Mutating a nanobody against a SpoIIAA-like protein

The target is a SpoIIAA-like protein from Geothermobacter hydrogeniphilus, or possibly one domain of it.

Target sequence: MDLWFDEKNNIAYIVLTGTLNKDIVLEALESTINCDKYKNGMCRLWDLRNADFSELKSEDIMSIATKSCKLSSTVSEVNVAIVVKDDLDYGLSRMFQSYTNRTSQNMVFRTIEEAEQWLMEVG

Starting nanobody: QVQLQESGGGLVQAGGSLRLSCAASERISNTYAVGWFRQGPGKEREFAAAIMFIYDRTYYADSVKGRFTISRDNDKNTVYLQMNSLKPDDTAVYYCAADSLRYGTVESIRSLSGYWGQGTQVTVSS

Folding the sequences together gives this model.
């Protein structure tokens, strides 16, 4: 996991590579929001273009959505961008989108530039 | 252990150009930034330019915007600083530095504390 912060644009960047499972994703979220550089109200950008979703099932996606809402309840609701490369990974990310019950927006993109433009416009 | 070596400094007339090079002894991770810092006579060291390797983002001090361009060649492990329209106030020792931004902020590129080169002198005369 790579994690870094752009304070000027108010974005935390999370980069995951390799095979994902539920625990990896939830641990990455927890590490991000508990990092001393994470300022309350920072939007989050997940760069998953080099991640492998093949071991994630629908029940894992629902569990991630539910538990991530609980974990992030300790900080302000923010817009979240998810960046993926493959059509299958895009479909699974759209399923995650549909399971969230938060007032924040979760959007899926294929490029970093599109995700950043969206985060900066809706802010 | 990364070693950084600057080159390309020298004496140039005002309005002229120089290109500095920062060669790394080994490949640097994409989570690193490489920056150029300069120290003029009787002045504190100041940030000039940096490139963040992930997404190839570039950053400049206001005093050099539009005149200086930072770039890199991934295959040569080298970062370049193209300096155009040089002024006497650009006279300084130019240092190359590299540091990881992992768990850090983009703002920290203005004060890198990782690996440093020995510096190369740039002198701009009228």
């Amino acid at each position: 996991m790579d994690l870094w912060f752009d304070e000027k644009n108010n974005i935390a960047y999370i980069v995951l590579t390799g095979t994902l499972n539920k625990d990896i994703v939830l641990e990455a979220l927890e590490s991000t929001i508990n990092c001393d550089k994470y300022k309350n109200g920072m939007c989050r950008l997940w760069d998953l273009r080099n991640a492998d979703f093949s071991e994630l099932k629908s029940e894992d996606i629902m569990s991630i959505a539910t538990k991530s809402c609980k974990l992030s309840s300790t900080v302000s609701e923010v817009n979240v961008a998810i960046v993926v490369k493959d059509d299958l990974d895009y479909g699974l990310s759209r399923m995650f989108q549909s399971y969230t019950n938060r007032t924040s927006q979760n959007m899926v993109f294929r490029t970093i530039e599109e995700a950043e433009q969206w985060l900066m416009e809706v802010g | 252990q990364v070693q950084l070596q600057e080159s390309g400094g020298g004496l140039v007339q005002a309005g002229g150009s120089l290109r500095l090079s920062c060669a790394a002894s080994e490949r640097i991770s994409n989570t690193y930034a490489v920056g150029w810092f300069r120290q003029g006579p009787g002045k504190e060291r100041e940030f000039a330019a940096a490139i963040m390797f992930i997404y190839d983002r570039t950053y400049y001090a206001d005093s050099v915007k539009g005149r200086f361009t930072i770039s890199r060649d991934n295959d040569k492990n080298t970062v370049y600083l193209q300096m155009n329209s040089l002024k006497p106030d650009d006279t300084a020792v130019y240092y190359c530095a590299a540091d990881s931004l992992r768990y850090g902020t983009v703002e920290s590129i203005r004060s890198l504390s990782g690996y440093w080169g020995q510096g190369t002198q740039v002198t701009v005369s009228s």

The site centers on the target's N-terminal stretch, M1 to K8, much of it β-strand. Nearby are strand residues Y13, V15 and D47, loop residues C35 and K37, and helix residues I112 and E116. The nanobody's CDR3 runs along the N-terminal strand, CDR2 covers target W4, and CDR1 touches target D2. Numbering is sequential along each chain, not by an antibody scheme.

All structures and effects here come from computational prediction, and none has been measured. Each design is compared with its parent, the best sequence up to that point, and every mutation is in the nanobody.

Design 1. Once I54→H is made in CDR2, the predicted interaction with the target is severely undermined. The parent's isoleucine packs against the indole of target W4, whereas the variant has no reliable docked structure. A polar ring may be a poor exchange for an aliphatic group in these surroundings. The starting sequence remains the parent.

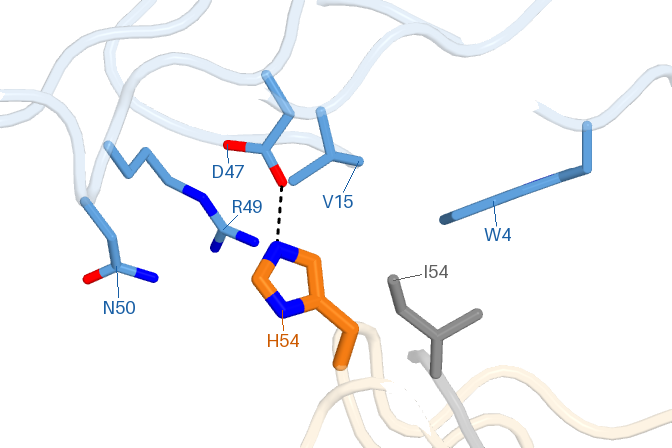
I54→H beside target W4, V15, D47, R49 and N50, with the old side chain in gray, the new one in orange and target residues in blue. Here and below, any dashes link polar atoms that lie close in one sampled model; some don't hold up in repeat predictions, and the text doesn't count them.

Design 2. Compared with the parent, the binder carrying I54→P shows a large loss of predicted affinity. No convincing complex replaces the one in which isoleucine meets target W4. Proline is shorter and restricts the backbone, so it could both weaken that packing and distort CDR2. It is not kept.

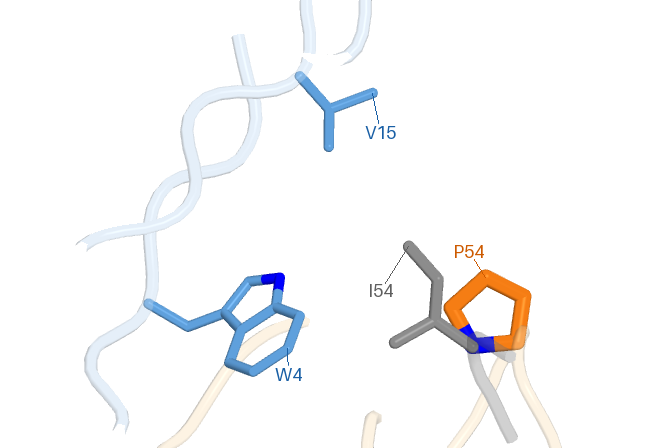
I54→P laid onto the parent's pose, near target W4 and V15.

Design 3. In the Y103→L variant, modelled recognition of the target is much poorer. This CDR3 tyrosine packs on target L3, and the two also share a backbone hydrogen bond. Leucine could in principle make that bond, yet the binder finds no dependable pose, suggesting that the side chain matters too. Tyrosine stays.

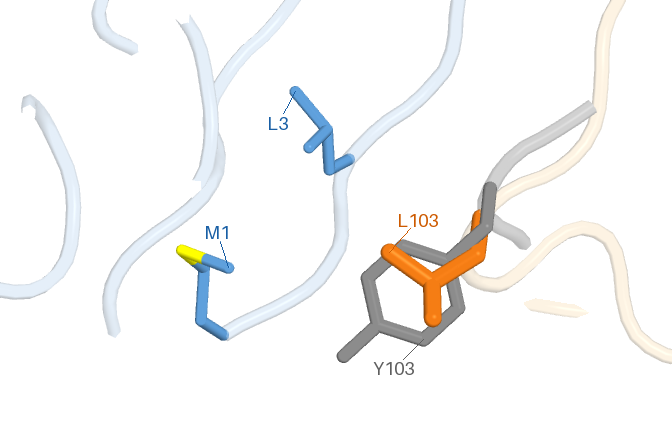
Y103→L with target M1 and L3.

Design 4. With T105→W in CDR3, the predicted interaction is weakened. Threonine lies against target E7 and K37, and tryptophan keeps both while reaching F5, K39 and M42. The wider contact does not explain the loss, though fitting so large a ring might strain the loop. The parent stands.

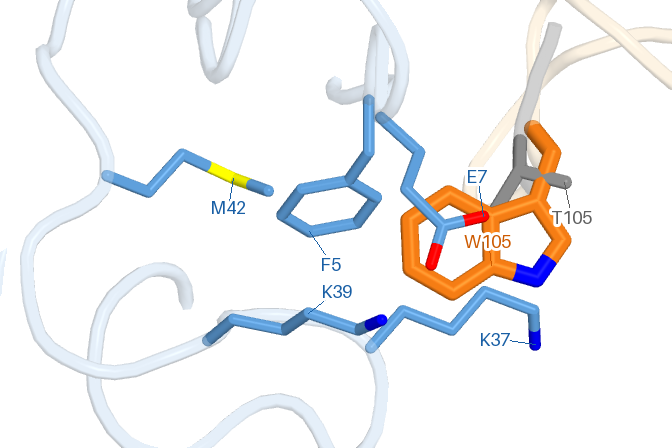
T105→W among target F5, E7, K37, K39 and M42.

Design 5. The binder carrying Y103→R shows a steep drop in computed affinity. Its placement becomes uncertain, so nothing can be said of new contacts. A flexible, charged side chain is probably a poor substitute for an aromatic ring against the hydrophobic target L3, and it is discarded.

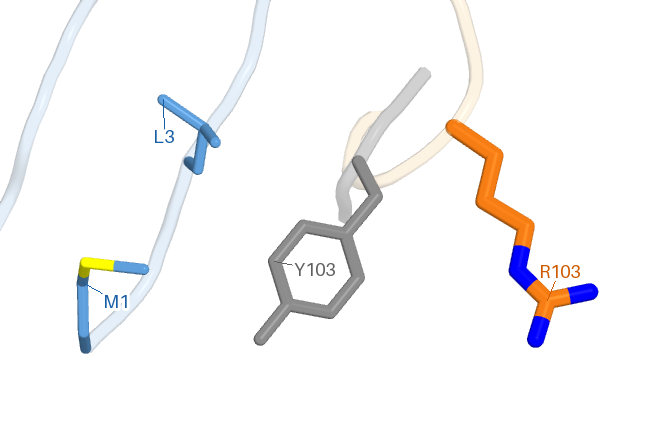
Y103→R next to target M1 and L3.

Design 6. In the I54→H/Y103→H variant, predicted recognition is far poorer. The mutations alter the packing on target W4 and L3 at once, and no trustworthy pose results. Since I54→H alone already does this to the same parent, we learn little about histidine at 103. Neither is retained.

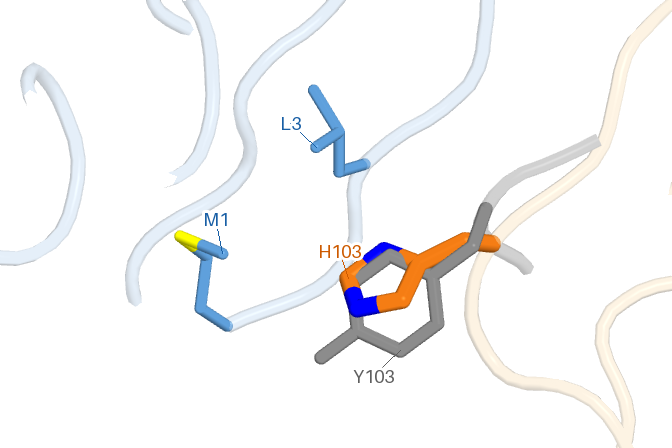
Y103→H, from the double mutant, with target M1 and L3.

Design 7. Once M52→W/R57→K is made in CDR2, the modelled interaction is badly undermined. In the parent, M52 packs on target W4 and R57 forms a salt bridge with target E116; the variant cannot be placed with confidence. Tryptophan may crowd W4, and lysine keeps the charge but lacks arginine's reach and hydrogen-bonding geometry. Either could be responsible, and both are dropped.

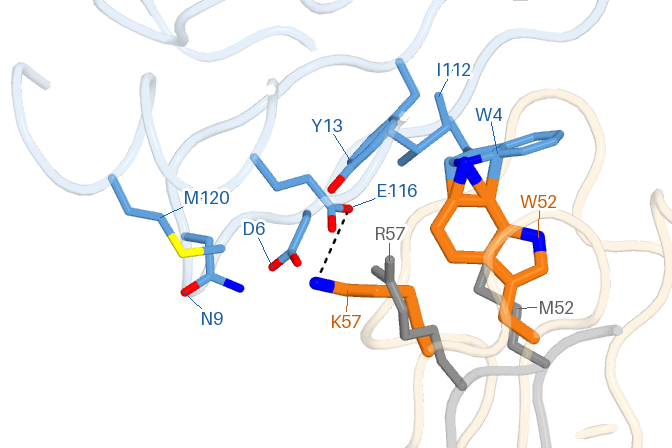
M52→W/R57→K with target W4, D6, N9, Y13, I112, E116 and M120.

Design 8. Relative to the parent, E107→V in CDR3 brings a large loss of predicted affinity. The glutamate sits close to the like charges of target D6 and E7, but it also packs on E7 and hydrogen-bonds to the backbone of E7 and K8. Valine removes that repulsion, yet no reliable pose remains. I suspect a branched hydrophobic group suits this polar spot poorly. Glutamate stays.

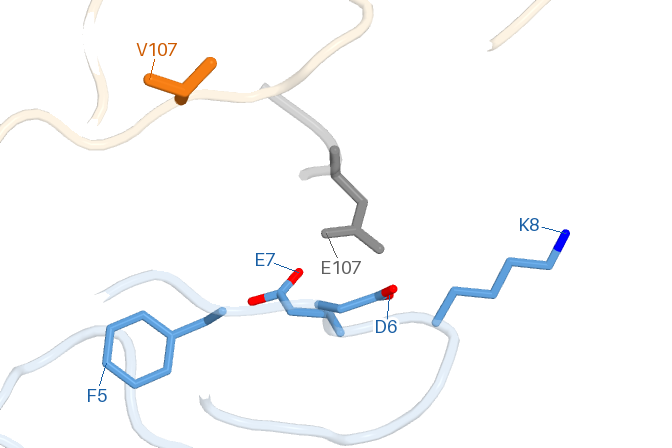
E107→V superposed on the parent's pose, beside target F5, D6, E7 and K8.

Design 9. In the I54→Y/E107→V variant, computed recognition is much poorer. No credible complex emerges to replace the parent's contacts with target W4, E7 and K8. E107→V is sufficient for such a loss, so the tyrosine cannot be judged separately. The parent is unchanged.

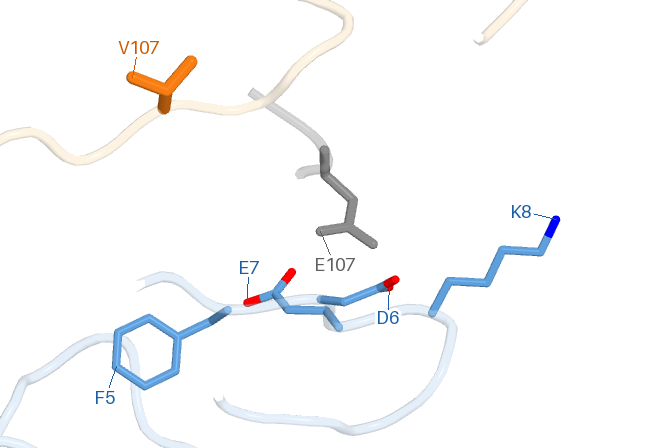
E107→V, from the double mutant laid onto the parent's pose, with target F5, D6, E7 and K8.

Design 10. With Y55→R in CDR2, the predicted interaction is greatly weakened. The tyrosine packs against target W4, Y13 and I112 and hydrogen-bonds to D47. Arginine might seem a good partner for that aspartate, but the variant has no well-defined pose. The niche probably needs the hydrophobic ring as well as a polar tip, and Y55 is kept.

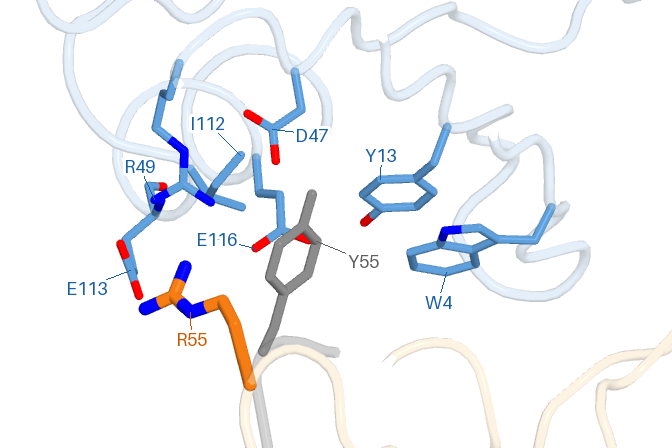
Y55→R laid onto the parent's pose, among target W4, Y13, D47, R49, I112, E113 and E116.

Design 11. The binder carrying R57→E shows a sharp fall in expected affinity and no longer docks convincingly. Charge reversal would turn the salt bridge with target E116 into an encounter between two carboxylates, a plausible cause. Arginine stays.

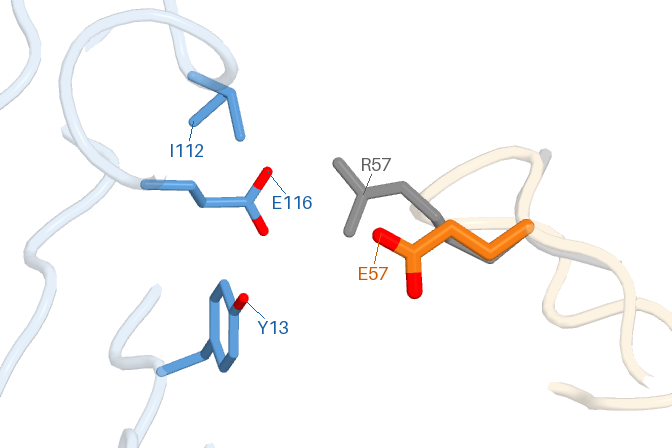
R57→E overlaid on the parent's pose, near target Y13, I112 and E116.

Design 12. In the T105→N/E107→S variant, predicted recognition is essentially intact. Asparagine gives up threonine's contact with target K37 but still packs on E7 and now hydrogen-bonds to it. Serine makes no consistent contact with the target. The glutamate's bonds are therefore dispensable in this pairing, perhaps offset by the new bond or by relief of charge repulsion. With no clear gain, the parent is retained.

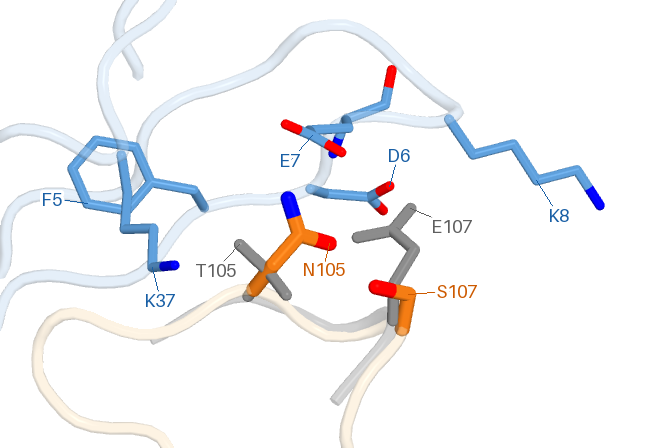
T105→N/E107→S along target F5, D6, E7, K8 and K37.

Design 13. Once G104→R is made in CDR3, the predicted interaction is strengthened. Both residues make the same backbone hydrogen bond with target F5, and the arginine side chain adds no contact, so the contacts leave the gain unexplained. Replacing glycine may steady the strand conformation, or the positive charge may favor this acidic target at a distance. This design becomes the parent.

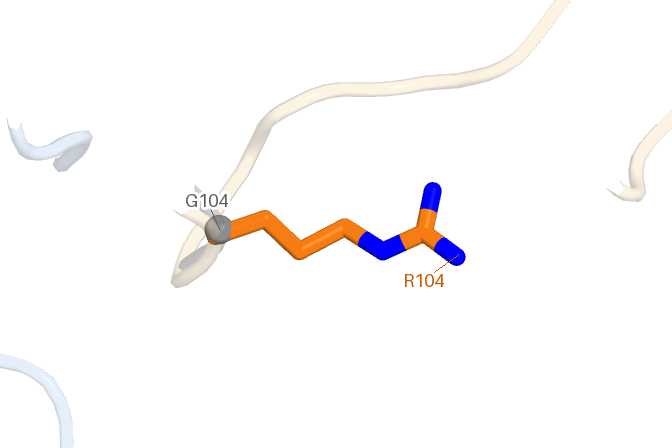
G104→R, with no target residue close enough to be drawn.

Design 14. Compared with the new parent, the binder carrying R102→Y in CDR3 shows a large loss of modelled affinity. Arginine forms a salt bridge with target D2, whereas tyrosine merely packs against it. A bulky ring laid against a carboxylate, with no polar bond to replace the old one, is probably unfavorable. It is not kept.

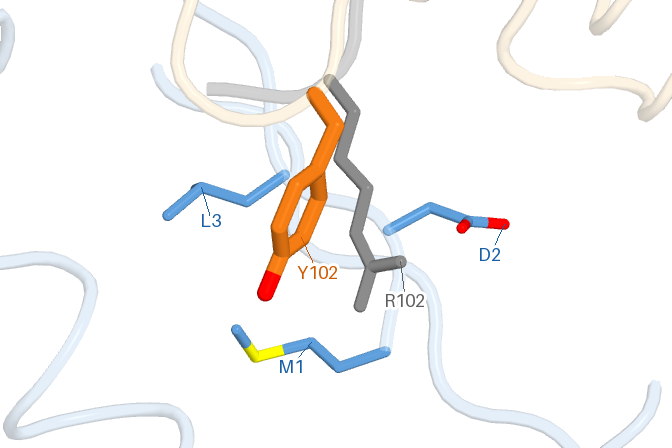
R102→Y with target M1, D2 and L3.

Design 15. In the T31→S/R102→N variant, predicted recognition is better. In CDR1, serine only grazes target D2, on which threonine packed. Asparagine trades the D2 salt bridge for a hydrogen bond to the backbone of target L3, and the binder's Y103 gains contact with target C35. The salt bridge is evidently not essential, and the smaller residues may let CDR3 settle better along the strand. Neither mutation can be credited alone, and both pass into the new parent.

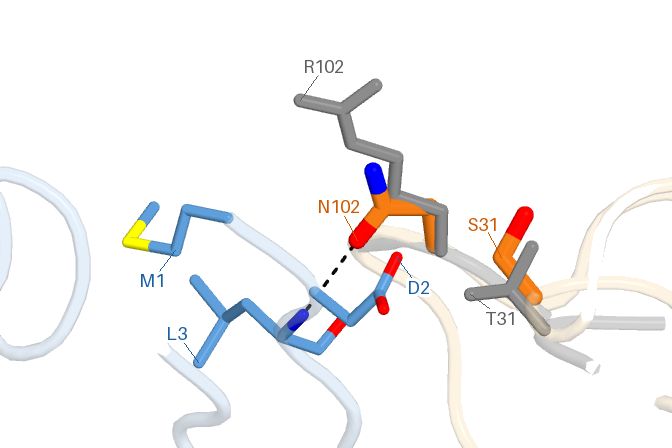
T31→S/R102→N beside target M1, D2 and L3.

Design 16. With I54→H made on this parent, the predicted interaction is strengthened. Isoleucine here packs on target W4 and V15. Histidine keeps both contacts, and also packs on D2 and hydrogen-bonds to it. The same mutation was very damaging in design 1, so its effect depends on the background. Most plausibly, shortening residues 31 and 102 frees D2 for the histidine, although R104 may also contribute. The mutation is kept.

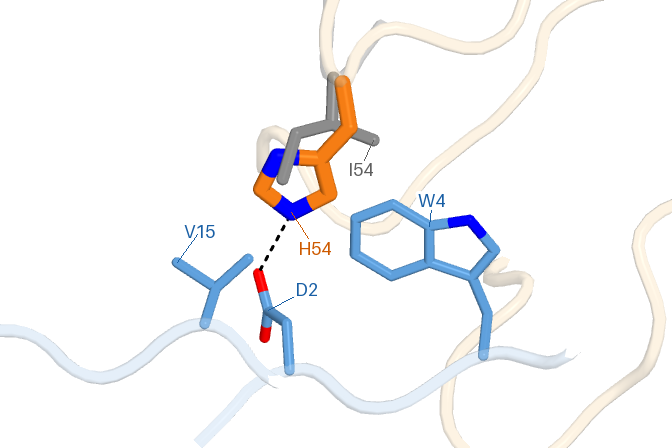
I54→H with target D2, W4 and V15.

The best design overall is design 16, carrying T31→S/I54→H/R102→N/G104→R. It has a confidently modelled interface and is predicted to bind far better than the starting nanobody.

Final sequence: QVQLQESGGGLVQAGGSLRLSCAASERISNSYAVGWFRQGPGKEREFAAAIMFHYDRTYYADSVKGRFTISRDNDKNTVYLQMNSLKPDDTAVYYCAADSLNYRTVESIRSLSGYWGQGTQVTVSS

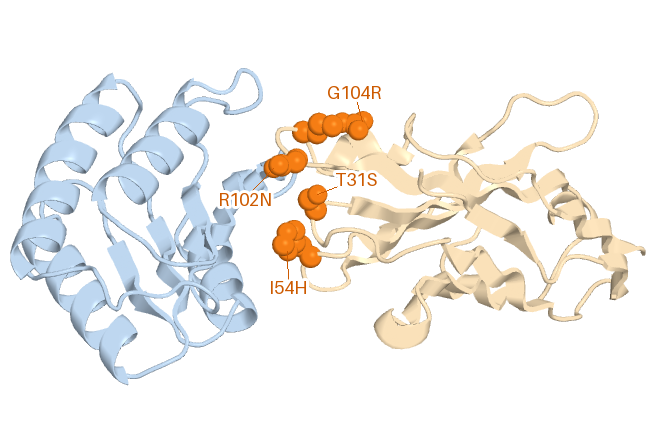
The final complex, with the target in pale blue, the binder in pale orange and the side chains that differ from the start as orange spheres.

The predictions favor a binder whose CDR3 pairs with the target's N-terminal strand, through backbone bonds from Y103 to target L3 and from residues 104 and 106 to target F5. Tyrosine is preferred at 103, where it packs on target M1, L3 and C35, and arginine beats glycine at 104. At 102, a compact asparagine bonding to the backbone of target M1 and L3 is favored, together with serine at 31. Positions 105 and 107 suit polar side chains, either threonine with glutamate or asparagine with serine.

In CDR2, the models favor M52 on target W4, Y55 in the niche formed by target W4, Y13, D47 and I112, and R57 opposite target E116. Position 54 should pack on target W4 and V15, with histidine adding a bond to D2 but helping only in the background that carries S31, N102 and R104.

The substitutions to avoid, on these predictions, are proline at 54, arginine at 55, glutamate at 57, tyrosine at 102, leucine or arginine at 103, tryptophan at 105, valine at 107, and W52 combined with K57.